The surface covered by this binder combines exposed hydrophobic side chains on the target's N-terminal helix with a neighboring region of polar, charged and aromatic residues. The target is an acylphosphatase from Oenococcus, and the binder is an 81-residue minibinder with three helices.

Target sequence: MSLSKKIKDLLHNQPPKTENQDDPAAAISGDGLVRFHLLFSGRVQQVGFRYEAQQLAITLKLTGWVKNLFNGQVEMEIQGQPEKIESLINQLSTVGWIRIDRVERQQLPVDRQEKQFIVTG

Starting binder: DRRRRRLRRLNERELRRAERELRRLGADVTVEEAERIFEETLARFERRARRRVPASPEAIEIFAGDLKDALLRTLWEVANQ

Predicted structure:
Amino acid sequence: MSLSKKIKDLLHNQPPKTENQDDPAAAISGDGLVRFHLLFSGRVQQVGFRYEAQQLAITLKLTGWVKNLFNGQVEMEIQGQPEKIESLINQLSTVGWIRIDRVERQQLPVDRQEKQFIVTG
Amino acid sequence: DRRRRRLRRLNERELRRAERELRRLGADVTVEEAERIFEETLARFERRARRRVPASPEAIEIFAGDLKDALLRTLWEVANQ
Repeated sequence: MSLSKKIKDLLHNQPPKTENQDDPAAAISGDGLVRFHLLFSGRVQQVGFRYEAQQLAITLKLTGWVKNLFNGQVEMEIQGQPEKIESLINQLSTVGWIRIDRVERQQLPVDRQEKQFIVTG
Repeated sequence: DRRRRRLRRLNERELRRAERELRRLGADVTVEEAERIFEETLARFERRARRRVPASPEAIEIFAGDLKDALLRTLWEVANQ
């Protein structure tokens, strides 16, 4: 959606659309991989969160995506070894400009064809 | 990292400037006025980031996206306050 359309929609009291992904929780651990949907609340937008998450995911060999939500939260799906996912969350919480007040988590089925961690929005 | 800090500070400066302009216009802000402010703000951020910060094009694009998202939230607040 173009920037002009997003501006027009907002001025007509129509918030930008967000994609709903309601997946049932399922644990699939073929190669020790898990996948989570995460919602981060706090001072998480406009502080470089998505960039830091991407850099950490590359280093930790995690796949998934991250985007800013209109309500101020950051949404992420992340996949890989459980301890690496925890390391990513912990390291994000130590970045001086980022303040994570809450992480809401839901386990999802693994996507074995996913090869990258993508910043989207 | 020094590059990330510089991009973040540039983002904050541009956002504050655009916020003042949007708040001055208030709830009567027109589509044309908002588009001008957004386009000028994003173009200025990208130009200054490329010139002043030795960061990758991808890093600049991601931070520009953060700025755009913040501008949209500010516009919503101004239009509904």

All structures here are computer models, and every effect on binding is predicted from them rather than measured. Each round makes replacements in the reference, the best binder so far, and is judged against it.

## Round 1: N11L+A59Q

What does N11L+A59Q do to the starting binder?

Result: Predicted binding is much weaker. In the reference, binder Asn11 on helix 1 grazes target Gln46, and binder Ala59 on helix 3 rests against target Tyr51. Glutamine may be too large for that spot, but the variant cannot be placed reliably on the target, and either replacement could be responsible.

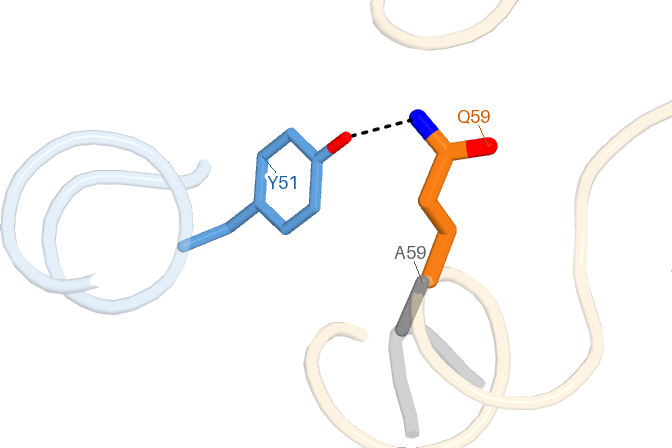
A59Q beside target Tyr51, with the old side chain gray, the new one orange and the target in blue. These views use one predicted model apiece and draw its polar contacts as dashes; only those that persist from model to model count as bonds in the text.

## Round 2: A59I+D66F

How does A59I+D66F, within helix 3, fare?

Result: It is predicted to be very harmful, leaving no dependable binding arrangement. Binder Asp66 forms a salt bridge with target Arg50 and a hydrogen bond with target Asn68, neither of which a phenylalanine side chain can supply. Isoleucine at binder position 59 may also crowd target Tyr51.

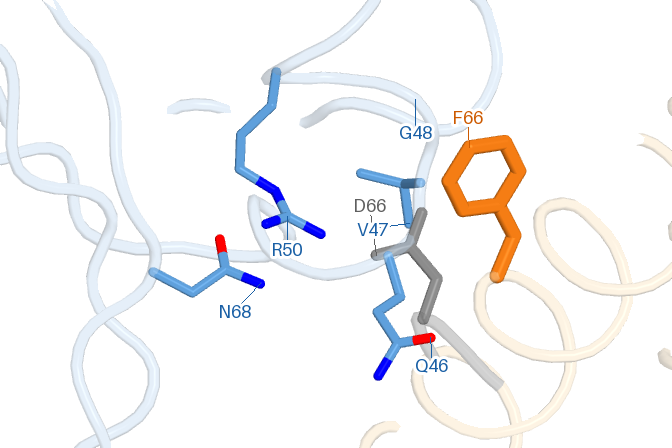
D66F with target Gln46, Val47, Gly48, Arg50 and Asn68.

## Round 3: L72M+R73Q

What follows from L72M+R73Q, farther along helix 3?

Result: The pair is predicted to be harmless but no improvement, so it is not kept. Binder Met72 retains leucine's contacts with target Lys6 and Leu10 and also reaches Ile7. Binder Gln73 lies against target Phe70, as arginine does, and adds hydrogen bonds to that residue's backbone and to target Gln45. Extra contacts evidently need not strengthen predicted binding.

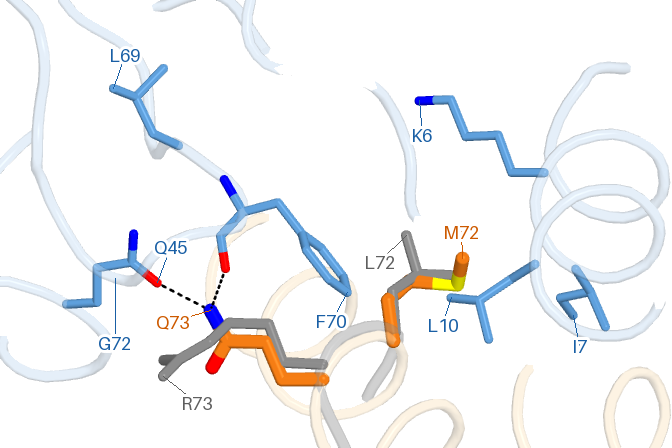
L72M+R73Q among target Lys6, Ile7, Leu10, Gln45 and Phe70.

## Round 4: R73S+W76R

How does the binder respond to R73S+W76R?

Result: Predicted binding becomes far weaker, and the binder's placement is uncertain. In the reference, binder Trp76 nestles among target Leu10, Asn13, Pro15 and Phe70, while binder Arg73 also touches that phenylalanine. Exchanging a broad ring for a charged chain, while shortening its neighbor, plausibly uncovers this largely nonpolar patch.

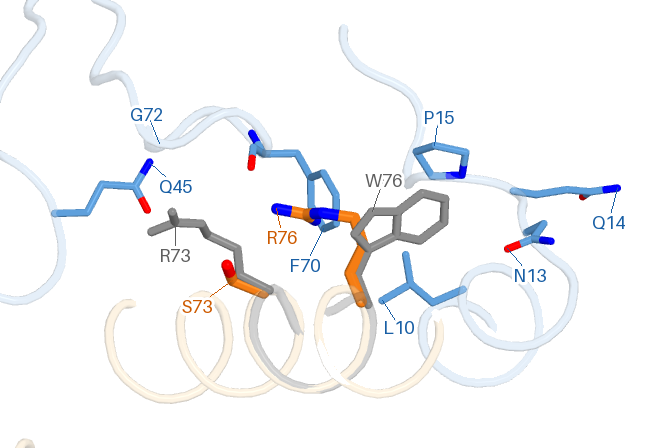
R73S+W76R overlaid on the reference's pose, near target Leu10, Asn13, Pro15 and Phe70.

## Round 5: V31A+K68E

What is the effect of V31A+K68E?

Result: Predicted binding is stronger, and this variant becomes the reference. Binder Lys68 sits close to another positive charge, target Lys6. Glutamate turns that pairing into a salt bridge and preserves contact with target Leu3. On helix 2, binder Val31 leans on target Leu11, whereas alanine only skims target Ile7, Lys8 and Leu11. The charge reversal is the likelier cause, though it is not tested alone.

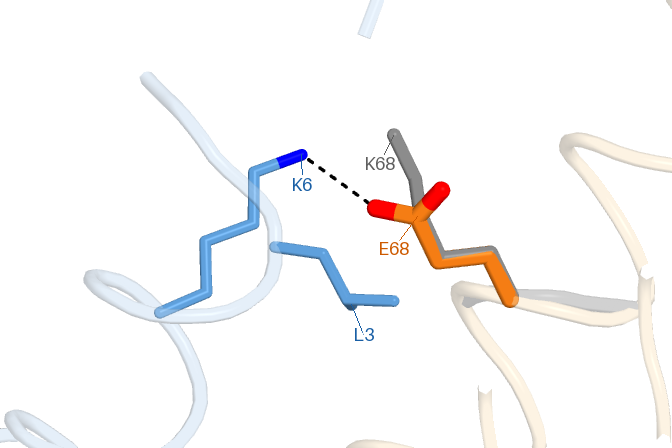
K68E beside target Leu3 and Lys6.

## Round 6: E35I+R73Q

How does E35I+R73Q compare with the reference?

Result: The combination is predicted to be harmful. The contacts do not explain why: binder residue 35 still meets target Ser4 and Ile7, and binder residue 73 still touches target Phe70 and makes the hydrogen bond to Gln45 that arginine shows in this reference. Since R73Q is tolerated alongside L72M in round 3, suspicion leans toward E35I.

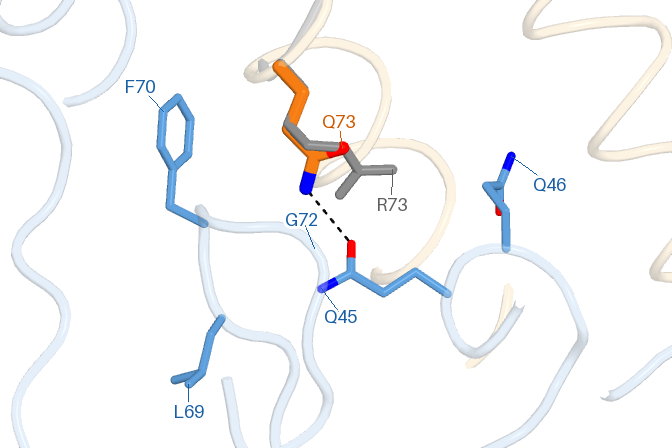
R73Q with target Gln45, Gln46 and Phe70.

## Round 7: F63M+W76T

What happens with F63M+W76T?

Result: Much weaker binding is predicted, with no trustworthy model of the complex. Helix 3 loses two rings at once: binder Phe63, which covers target Gly48 and Tyr51, and binder Trp76, which spans the patch around target Leu10 and Phe70. Flexible methionine and small threonine probably cannot reproduce those broad surfaces.

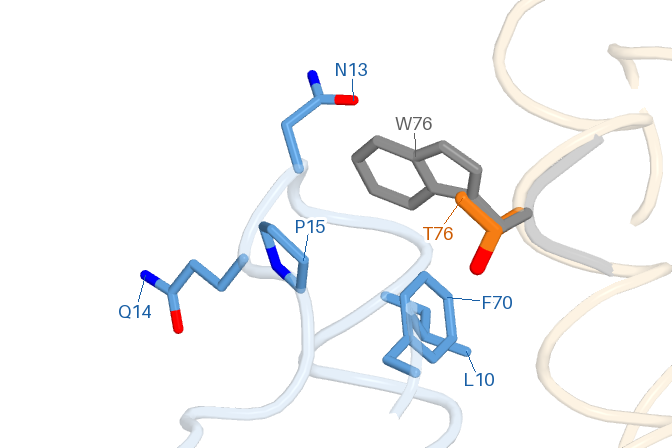
W76T superimposed on the reference's pose, with target Leu10, Asn13, Pro15 and Phe70.

## Round 8: F38I+I62W

Where does F38I+I62W lead?

Result: These replacements are predicted to be strongly harmful, and no reliable pose emerges. In the reference, binder Phe38 on helix 2 contacts target Leu3 and Ile7. Binder Ile62 fits against target Tyr51 and Val119, with a backbone hydrogen bond to target Arg50. Tryptophan may overfill that site, while isoleucine may underfill the one at position 38.

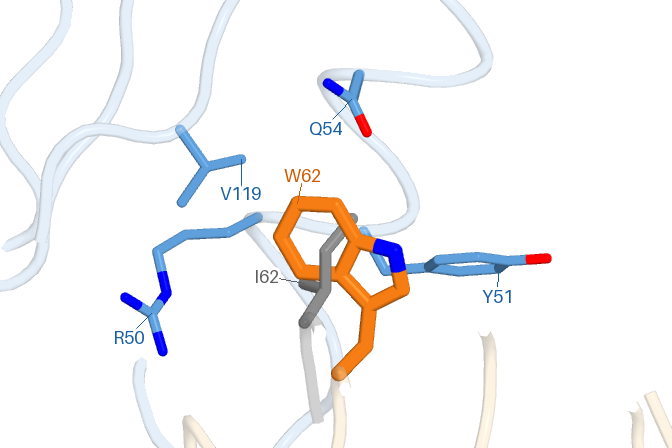
I62W among target Arg50, Tyr51, Gln54 and Val119.

## Round 9: F38L+R73Y

What does F38L+R73Y do?

Result: Predicted binding is far weaker. The variant's position on the target is unresolved, so only the old contacts offer clues. Leucine may cover target Leu3 and Ile7 less fully than binder Phe38, and a rigid tyrosine may not match binder Arg73 in reaching both target Gln45 and Phe70.

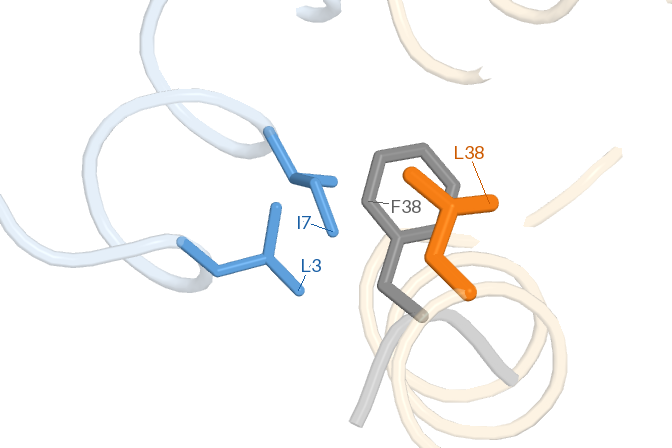
F38L next to target Leu3 and Ile7.

## Round 10: D1S+R4L

How does D1S+R4L, at the binder's N-terminal end, fare?

Result: It is predicted to be helpful, and both replacements are carried forward. Binder Leu4 keeps arginine's packing against target Tyr51 and Glu52 but gives up the salt bridge to Glu52. Binder residue 1 only brushes target Trp97 before and after, and binder Trp76 loses contact with target Asn13 and Pro15. The contacts thus show no obvious gain. Perhaps leucine suits the tyrosine ring, and an exposed salt bridge is worth little.

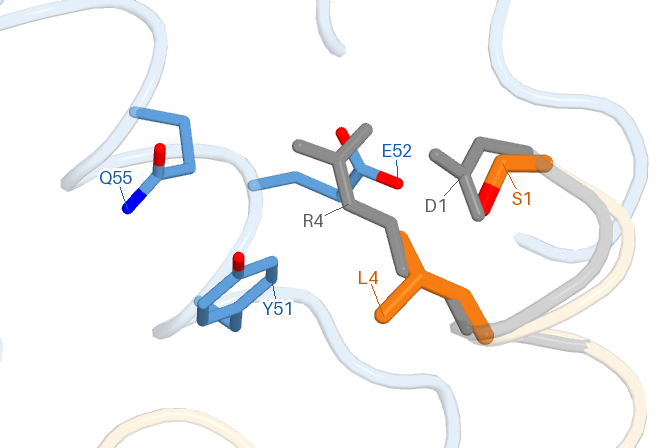
D1S+R4L with target Tyr51, Glu52 and Gln55.

## Round 11: E39Q+E58D

What comes of E39Q+E58D?

Result: Weaker binding is predicted. Binder Glu58 hydrogen-bonds to target Gln54, whereas aspartate, one carbon shorter, holds no lasting contact. Binder residue 39 gains just a glancing touch on target Leu3. Lost reach at position 58 is a reasonable explanation, even though the charge there is unchanged.

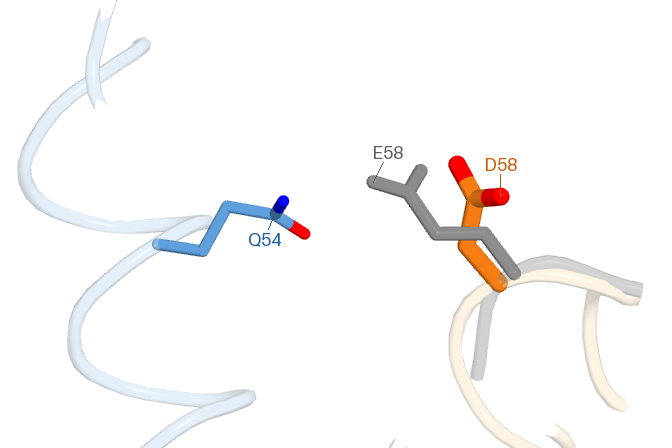
E58D near target Gln54.

## Round 12: A34W+R73M

What is the outcome of A34W+R73M?

Result: The pair is predicted to be very harmful. Binder Trp34 presses against target Ile7, which alanine hardly reaches. Binder Met73 stays on target Phe70 but loses the hydrogen bond to Gln45. That loss or the added bulk on helix 2 could matter, though the contacts do not readily explain so large a drop.

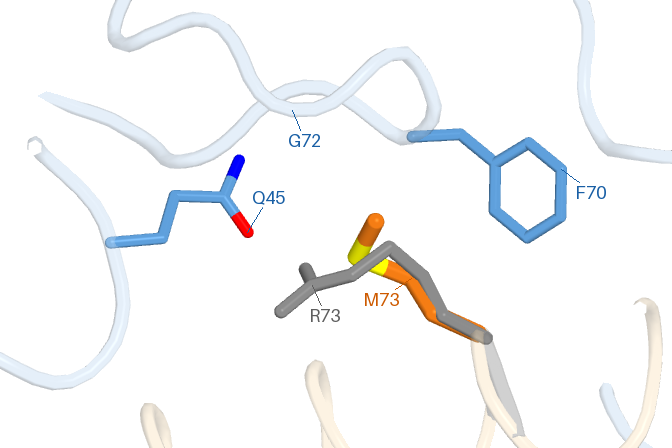
R73M with target Gln45, Phe70 and Gly72.

## Round 13: F63A+L72E

How does F63A+L72E affect the design?

Result: Predicted binding is much weaker. Binder Ala63 loses phenylalanine's contacts with target Gly48 and Tyr51. Binder Glu72 gains a salt bridge to target Lys6 but also puts a charge against target Leu10. The missing ring, the charge on a nonpolar surface, or both probably outweigh the new ion pair.

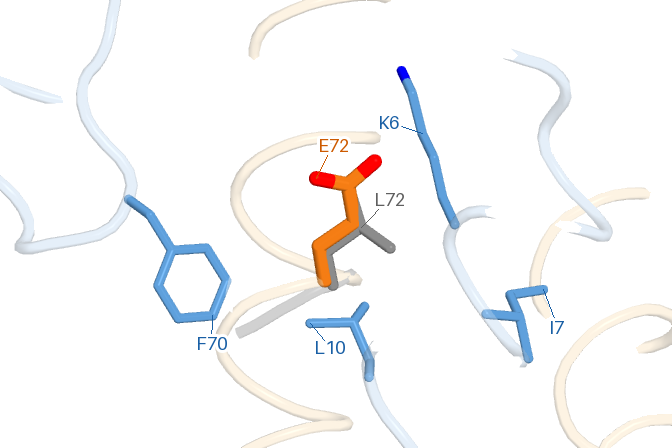
L72E among target Lys6, Ile7, Leu10 and Phe70.

## Round 14: E35I+F63R

What follows from E35I+F63R?

Result: It is predicted to be severely harmful, and the complex cannot be modelled with confidence. Arginine would bring a charge to where binder Phe63 covers target Gly48 and Tyr51, a likely mismatch. However, E35I, facing target Ser4 and Ile7, also appears in round 6 and may share the blame.

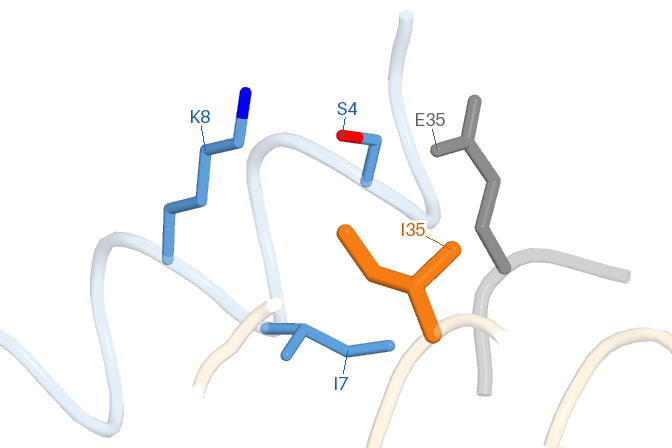
E35I beside target Ser4, Ile7 and Lys8.

## Round 15: R8I+A70S

What happens with R8I+A70S?

Result: Stronger binding is predicted, and the reference takes on both replacements. On helix 1, binder Ile8 keeps arginine's contacts with target Val47 and Trp97 while removing a positive charge near target Arg43. On helix 3, binder Ser70 sits against target Gln46 as alanine does, and adds a hydrogen bond to it. Either change could account for the gain.

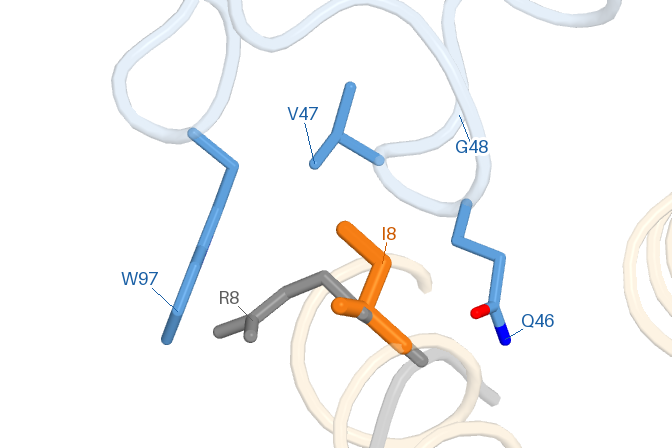
R8I with target Gln46, Val47, Gly48 and Trp97.

## Round 16: I8F+F63W

How does I8F+F63W compare with the reference?

Result: Predicted binding is weaker. Binder Phe8 keeps target Val47 but loses Trp97, which binder Leu4 now touches. Binder Trp63 keeps target Gly48 but trades Tyr51 for Val47. The larger side chains seem to redirect the packing away from the target's aromatic rings.

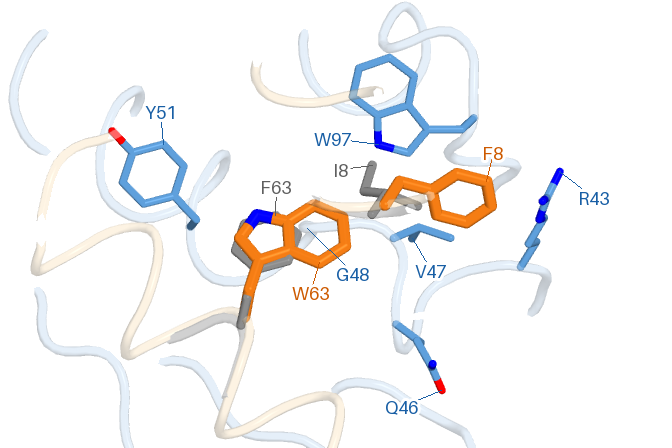
I8F+F63W among target Val47, Gly48, Tyr51 and Trp97.

## Round 17: R9F+F38I

What is the effect of R9F+F38I?

Result: It is predicted to be harmful. Binder Arg9 has only marginal contact with target Trp97, and phenylalanine there has no persistent partner. Binder Ile38 still meets target Leu3 and Ile7, so the contacts explain little. Together with rounds 8 and 9, this suggests that Phe38 fits better than smaller aliphatic residues, although it is never replaced alone.

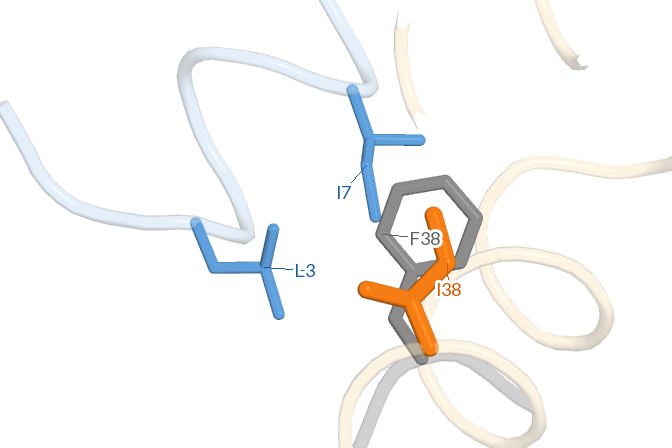
F38I next to target Leu3 and Ile7.

## The best design

The round 15 variant is the best overall. It carries D1S+R4L+R8I+V31A+K68E+A70S, its interface is modelled with confidence, and its predicted binding is much stronger than the starting binder's.

Final binder: SRRLRRLIRLNERELRRAERELRRLGADVTAEEAERIFEETLARFERRARRRVPASPEAIEIFAGDLEDSLLRTLWEVANQ

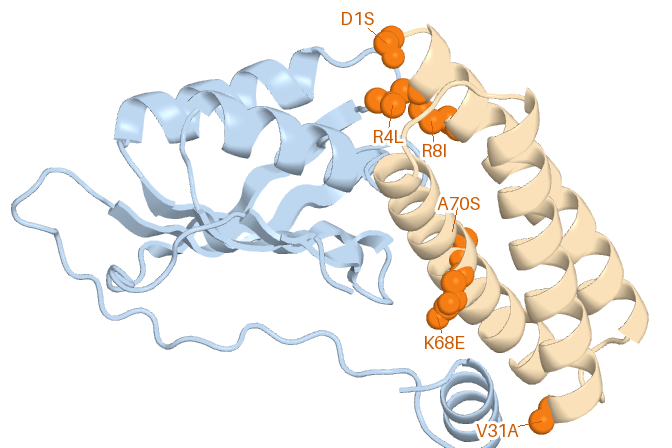
The whole final complex, with the target pale blue, the binder pale orange and side chains that differ from the start as orange spheres.

## What this target wants

Because replacements come in pairs, preferences at single positions are inferences. Along the target's N-terminal helix, the predictions favor hydrophobic cover from binder Phe38, Leu72, Leu75 and Trp76, with methionine apparently tolerated at 72. Around target Val47, Gly48, Tyr51 and Trp97, they favor binder Phe63, a small Ala59, and aliphatic side chains at 4, 8 and 62.

The favored polar residues have matching partners: binder Asp66 with target Arg50 and Asn68, binder Glu68 with target Lys6, binder Glu58 with target Gln54, binder Glu35 with target Ser4, and binder Ser70 with target Gln46. Binder position 73 appears to suit arginine or glutamine, which can both hydrogen-bond to target Gln45 while lying against Phe70.

The predictions argue against positive charges near target Lys6 and Arg43, against removing the binder's rings at 38, 63 and 76, and against added bulk at 34, 59, 62 or 63. Above all, they favor replacements that preserve the existing packing while relieving repulsion or adding a well-placed polar bond.